Mutating a nanobody against a bacterial heavy metal-binding domain

The target was a bacterial heavy metal-binding domain-containing protein, possibly just one domain of it.

Target sequence: MTSNSLLDREIIGALGNVTGISATAASTDKGFRKAEQEALADIMRQGIQMGANAIVDLKMTTGSYEQQGSQWMVSKVVYYGTAVKV

Starting nanobody: QVQLVESGGGLVQAGGSLRLSCAASGRTFSLEVMGWFRQAPGKEREIVGAINLRTGSTYYADSVRGRVTISRDYAQNTVYLQMNSLKPEDTAVYYCAASELLIATLLGQEASYQYWGQGTQVTVSS

The target's site combined a helical face (Gln37, Leu40, Ala41, Met44, Gly47, Ile48), a strand (Asn53 to Ile55) with nearby Ala52 and Leu58, and an N-terminal stretch (Leu6 to Arg9). Numbering runs sequentially along each chain, not by an antibody scheme. All structures and binding effects here are model predictions, and experiments might disagree. Each mutant was built on the best design so far, called the template.

The first mutant, with serine in place of Arg54, aspartate in place of Glu100 and asparagine in place of Ala111, was predicted to bind worse. In the template, Arg54 lay near the like-charged target Arg9, Glu100 hardly reached the target, and Ala111 rested on target Leu40. The mutant had no reliable bound structure, and no one mutation could be blamed.

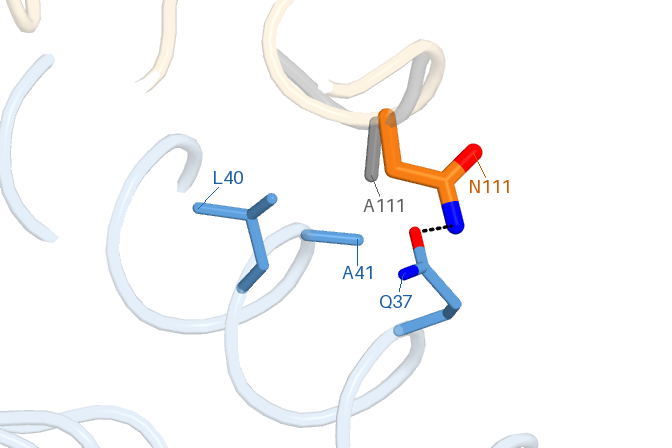
Asparagine in place of Ala111 near target Gln37, Leu40 and Ala41, with the old side chain gray, the new one orange and target residues blue. Each close-up shows one of several predicted models, with close polar atoms joined by dashes; the text counts only contacts that most of the models share.

Valine in place of Thr58, together with tyrosine in place of Ile103, underperformed in silico. Thr58 in CDR2 had made no lasting contact, whereas Ile103 in CDR3 had packed against target Met44 and Ile55. That made position 103 the likelier cause, though the model could not place this mutant with confidence.

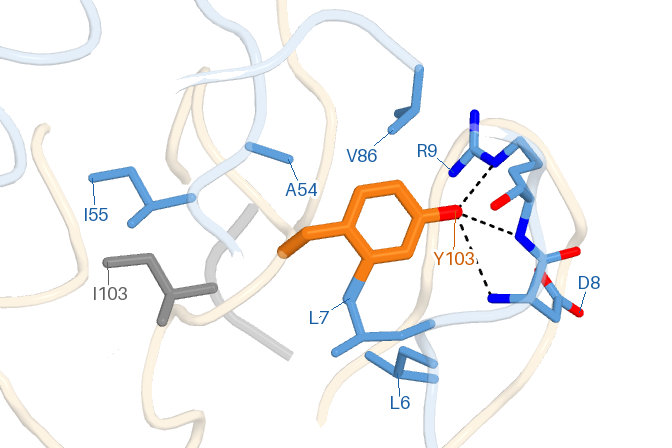
Tyrosine in place of Ile103, shown with target Leu6 to Arg9, Ala54 and Ile55.

Tyrosine in place of Gln114 was disfavored by the calculation. The glutamine had leaned on target Ile48 from CDR3. A rigid ring may have fitted there less easily, but no dependable pose emerged to show it.

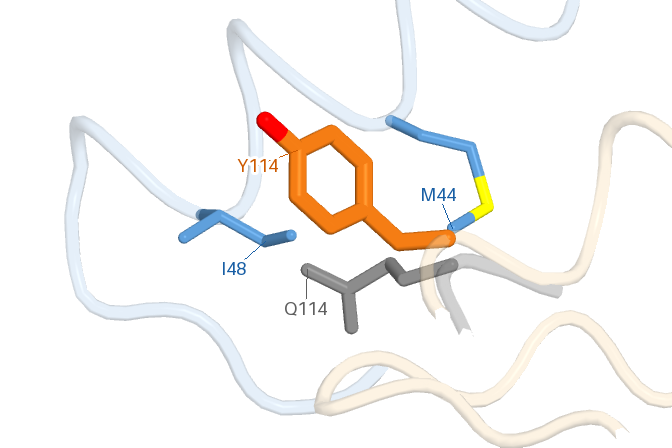
Tyrosine in place of Gln114 near target Met44 and Ile48.

With lysine in place of Leu101, the nanobody was far less likely to bind, by the model. This CDR3 leucine had nestled between the target's helix and strand, against Met44, Gly47, Ile48, Ala52, Ala54 and Ile55. The mutant found no convincing pose, plausibly because burying a charge in so nonpolar a pocket is costly.

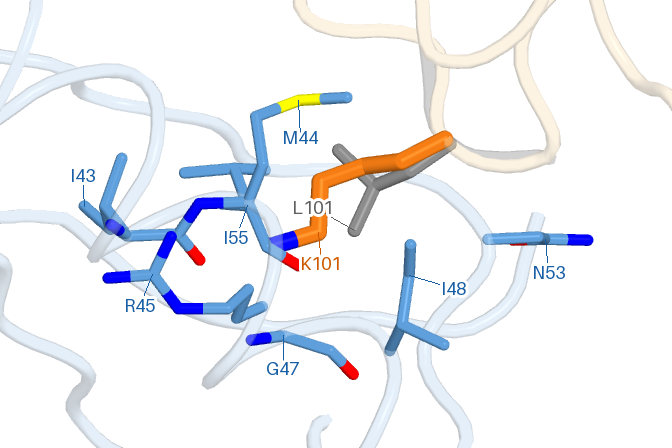
Lysine in place of Leu101, laid onto the template's pose near target Met44, Gly47, Ile48 and Ile55.

Proline in place of Ala104, tyrosine in place of Gln109 and threonine in place of Ser112 together left predicted binding about the same. Pro104 and Thr112 firmed up glancing contacts with target Leu7 and Met44, respectively. Tyr109 stayed on target Leu40 but lacked the glutamine's hydrogen bond to target Gln37, and binder Leu106 slipped off Leu40. Gains and losses may have cancelled, and the template stood.

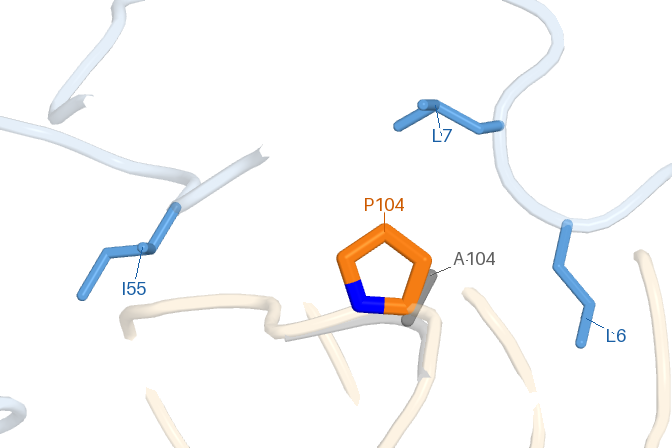
Proline in place of Ala104 near target Leu6, Leu7 and Ile55.

Tyrosine in place of Arg54 performed about as well as the template in silico. It replaced a positive charge near target Arg9 with a ring that packed against that residue. The apparent repulsion seemed to have cost little, and the arginine was kept.

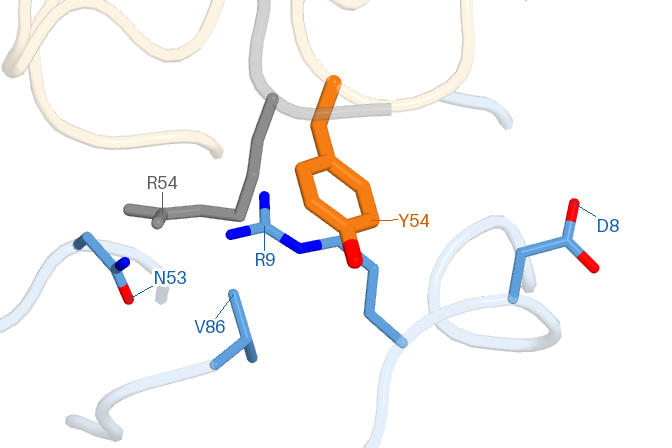
Tyrosine in place of Arg54 near target Asp8, Arg9, Asn53 and Val86.

Tryptophan in place of Ser112 was expected to hurt binding. The small serine had only grazed target Leu40 and Met44. Since threonine had been tolerated in an earlier combination, the indole may simply have been too large, though the mutant's pose was too uncertain to tell.

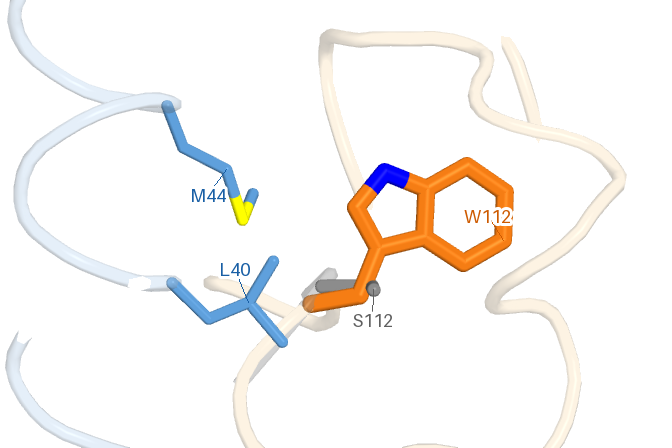
Tryptophan in place of Ser112 near target Leu40 and Met44.

Serine in place of Leu101 was predicted to bind far worse. No trustworthy complex was modelled. A short polar side chain would leave the pocket by target Met44, Ile48 and Ile55 largely empty. Along with the lysine result, this suggested that the pocket needed nonpolar filling.

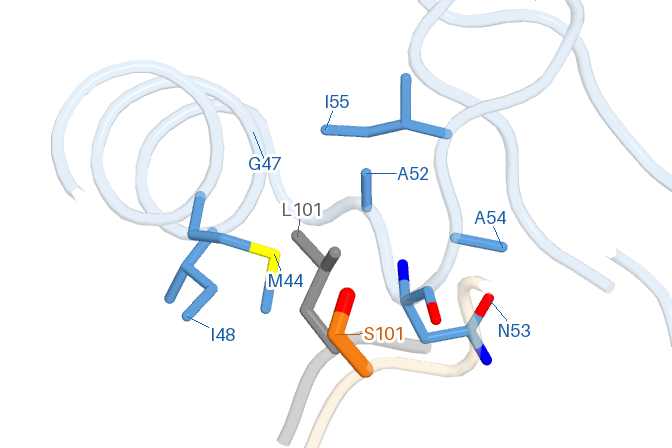
Serine in place of Leu101 among target Met44, Gly47, Ile48 and Ala52 to Ile55.

Asparagine in place of Glu100 was neither favored nor disfavored by the calculation. Both side chains only brushed target Ala52 and Asn53, and the glutamate's faint touch on target Ile48 disappeared. The charge seemed to matter little at this edge, and the template was unchanged.

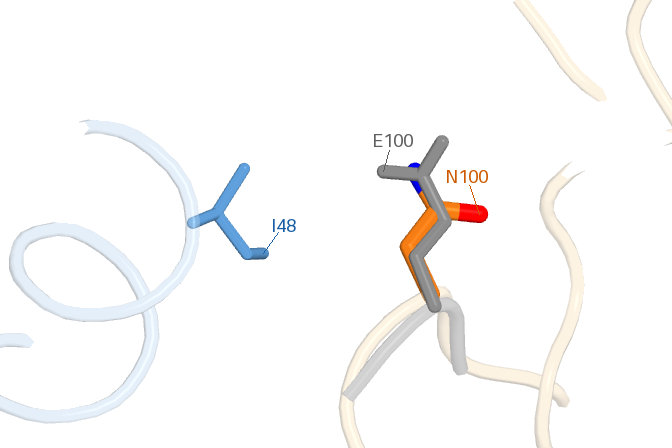
Asparagine in place of Glu100 near target Ile48.

Isoleucine in place of Leu102 outperformed the template in silico. The backbone here kept its hydrogen bonds to the backbone of target Asn53 and Ile55, while the new side chain added packing on target Ala54. Beta-branched residues suit extended backbones, so isoleucine may also have steadied this strand-like pairing. The mutant became the template.

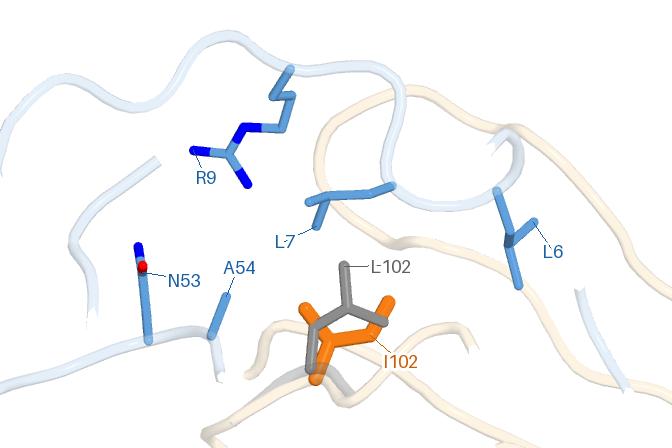
Isoleucine in place of Leu102 near target Leu6, Leu7, Arg9, Asn53 and Ala54.

Tryptophan in place of Leu101, paired with phenylalanine in place of Ile103, was strongly disfavored by the calculation. Both original residues had pressed on target Met44 and Ile55, with Ile103 also reaching target Leu58. The mutant could not be placed reliably. The rings were hydrophobic but perhaps too bulky, and their separate effects were unknown.

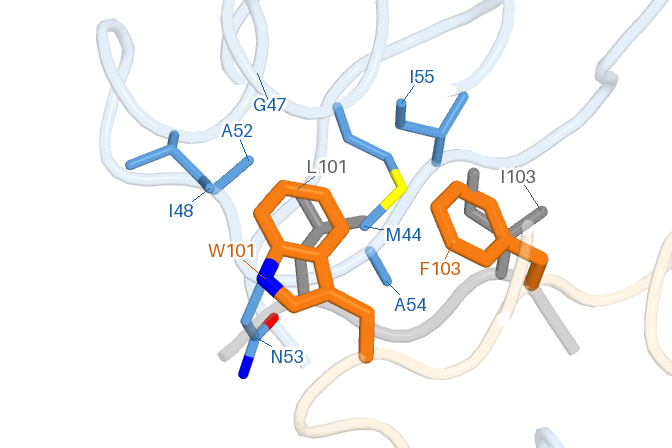
Tryptophan in place of Leu101 and phenylalanine in place of Ile103, near target Met44, Ile48 and Ile55.

Glutamine in place of Glu32 and aspartate in place of Asn52 made the nanobody more likely to bind, by the model. The salt bridge to target Arg9 moved from position 32 in CDR1 to Asp52 in CDR2. Gln32 hydrogen-bonded to Arg9 and still packed on target Asn53, though without the glutamate's hydrogen bond to it. Asp52 traded hydrogen bonds to the backbone of target Leu6 and Leu7 for packing on Leu7.

Elsewhere, binder Arg54 gained a hydrogen bond to the backbone of target Val86, while binder Thr55 and Ile102 lost their packing on target Arg9 and Ala54, respectively. A better polar arrangement around Arg9 may have explained the gain, and both mutations were carried forward.

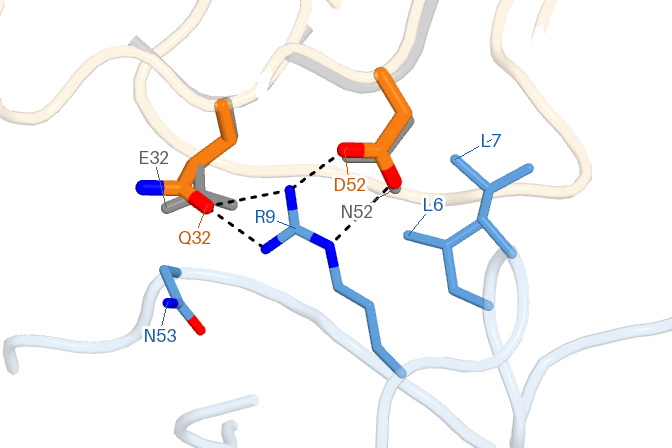
Glutamine in place of Glu32 and aspartate in place of Asn52, near target Leu6, Leu7, Arg9 and Asn53.

A mutant with tyrosine in place of Leu101, tyrosine in place of Ala104 and isoleucine in place of Ala111 underperformed badly in silico. The alanines had rested on target Leu6 and Leu40, respectively, and no credible pose survived the added bulk. Disturbing the Leu101 pocket was a likely cause, though the other mutations could have contributed.

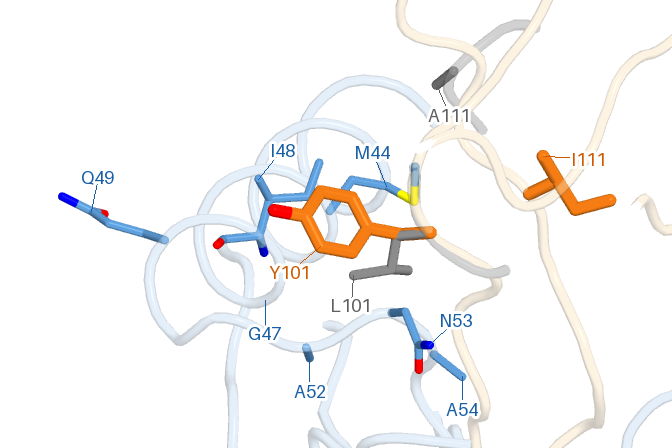
Tyrosine in place of Leu101 and isoleucine in place of Ala111, laid onto the template's pose, with target Met44, Gly47, Ile48 and Ala52 to Ala54.

Tyrosine in place of Ile103, this time alone, was predicted to bind worse. The ring retained the contacts with target Met44, Ile55 and Leu58, added packing on Leu40, and hydrogen-bonded to the backbone of Leu40 and Met44. Binder Asp52 and Gln114 also gained packing. However, binder Ile102 lost its backbone bond to target Ile55, Leu101 left target Ala52, and Leu106 left target Tyr79. The larger residue apparently won its contacts by unseating its CDR3 neighbours.

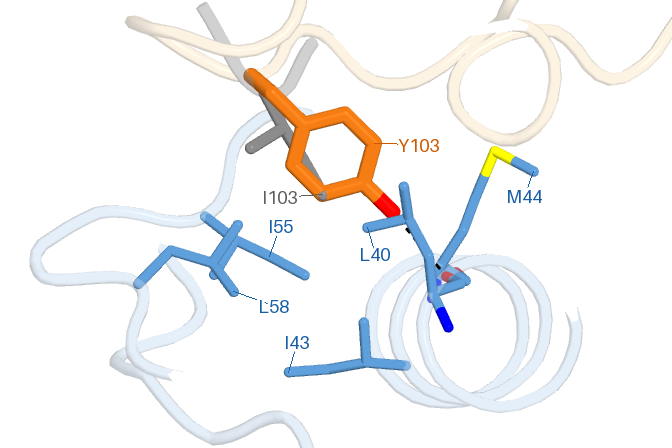
Tyrosine in place of Ile103 among target Leu40, Met44, Ile55 and Leu58.

Asparagine in place of Ser57, valine in place of Leu106 and valine in place of Ala111 were together favored by the calculation. Asn57 only skimmed target Leu7 and Asp8, where the serine had packed on Leu7. Val106 held target Leu40 and Leu58 but gave up Tyr79, and Val111 covered target Ala41 as well as Leu40. Binder Thr55, Ile102 and Ala104 gained packing on target Asp8, Ala54 and Leu7, respectively. The loops may have settled more snugly, and all three mutations entered the template.

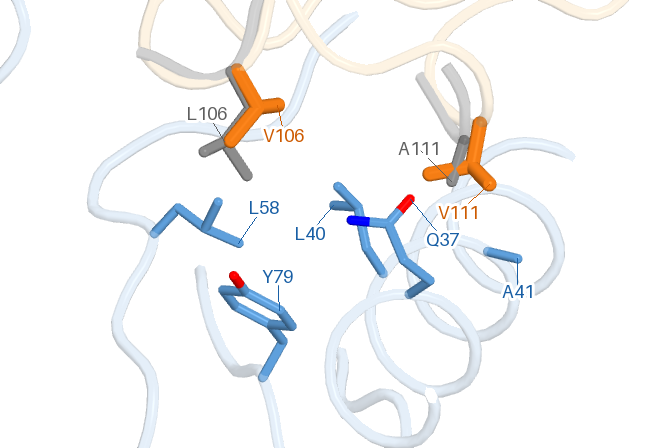
Valine in place of both Ala111 and Leu106, near target Gln37, Leu40, Ala41, Leu58 and Tyr79.

Serine in place of Asn57, a reversion, was expected to hurt binding. The serine formed a hydrogen bond to target Asp8, but binder Ile102 lost its packing on target Leu7. Asparagine thus seemed to contribute, perhaps indirectly, since its own faint contacts did not explain the preference. It stayed.

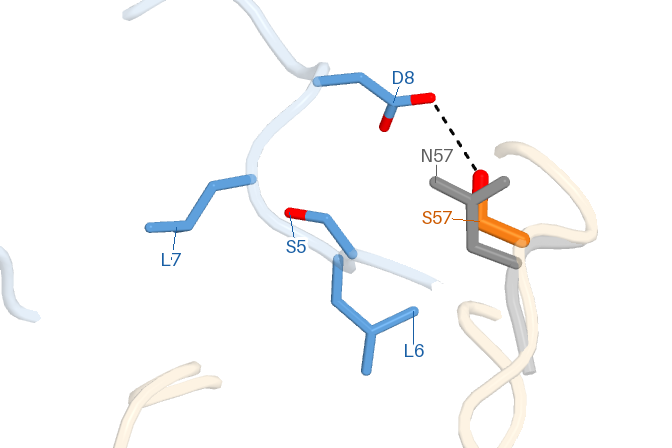
Serine in place of Asn57 near target Ser5 to Asp8.

Glutamate in place of Gln32, proline in place of Ala104 and alanine in place of Val111 left the nanobody about as likely to bind, by the model. Glu32 regained its salt bridge to target Arg9 and hydrogen bond to target Asn53. Pro104 touched target Leu6 as well as Leu7, and Ala111 added packing and a backbone hydrogen bond to target Gln37. Binder Thr55 lost target Asp8. The extra contacts brought no clear advantage, so the template was retained.

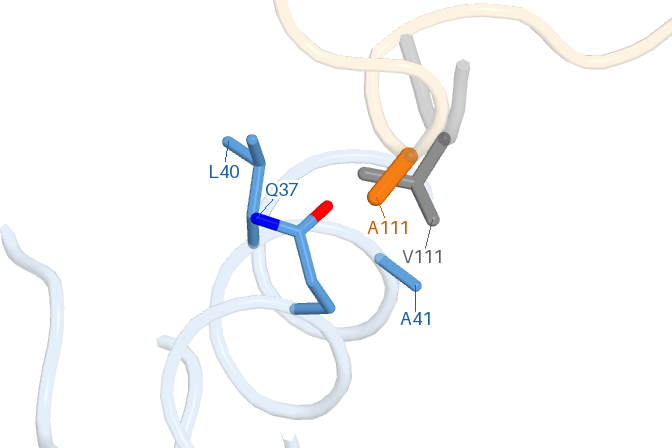
Alanine in place of Val111 near target Gln37, Leu40 and Ala41.

The best design therefore carried Gln32, Asp52, Asn57, Ile102, Val106 and Val111. It was predicted to bind far better than the starting nanobody, with a confidently modelled interface.

Final nanobody: QVQLVESGGGLVQAGGSLRLSCAASGRTFSLQVMGWFRQAPGKEREIVGAIDLRTGNTYYADSVRGRVTISRDYAQNTVYLQMNSLKPEDTAVYYCAASELIIATVLGQEVSYQYWGQGTQVTVSS

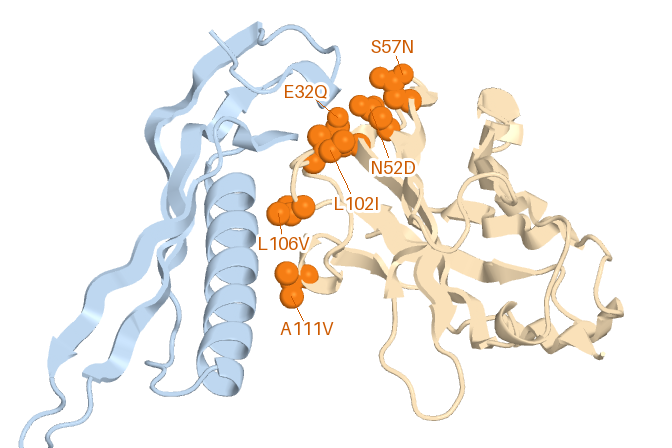
The final complex, with the target pale blue, the nanobody pale orange and side chains that differ from the start as orange spheres.

Against this target, the predictions favored a closely fitted aliphatic CDR3. They favored leucine at binder position 101, in the pocket by target Met44, Gly47, Ile48 and Ile55, with isoleucine at 102 pairing its backbone with the target strand and isoleucine at 103 packing alongside. Compact nonpolar residues at 106 and 111 suited target Leu40, flanked by Gln109 bonding to target Gln37 and Gln114 resting on target Ile48. Around target Arg9, they favored aspartate at binder position 52, combined with glutamine or possibly glutamate at 32, and they preferred asparagine to serine at nearby 57. Binder positions 54 and 100 tolerated some change. By the model, the things to avoid were any of the tested replacements for Leu101, bulky rings at 103, 112 or 114, and added contacts that came at the expense of the backbone pairing.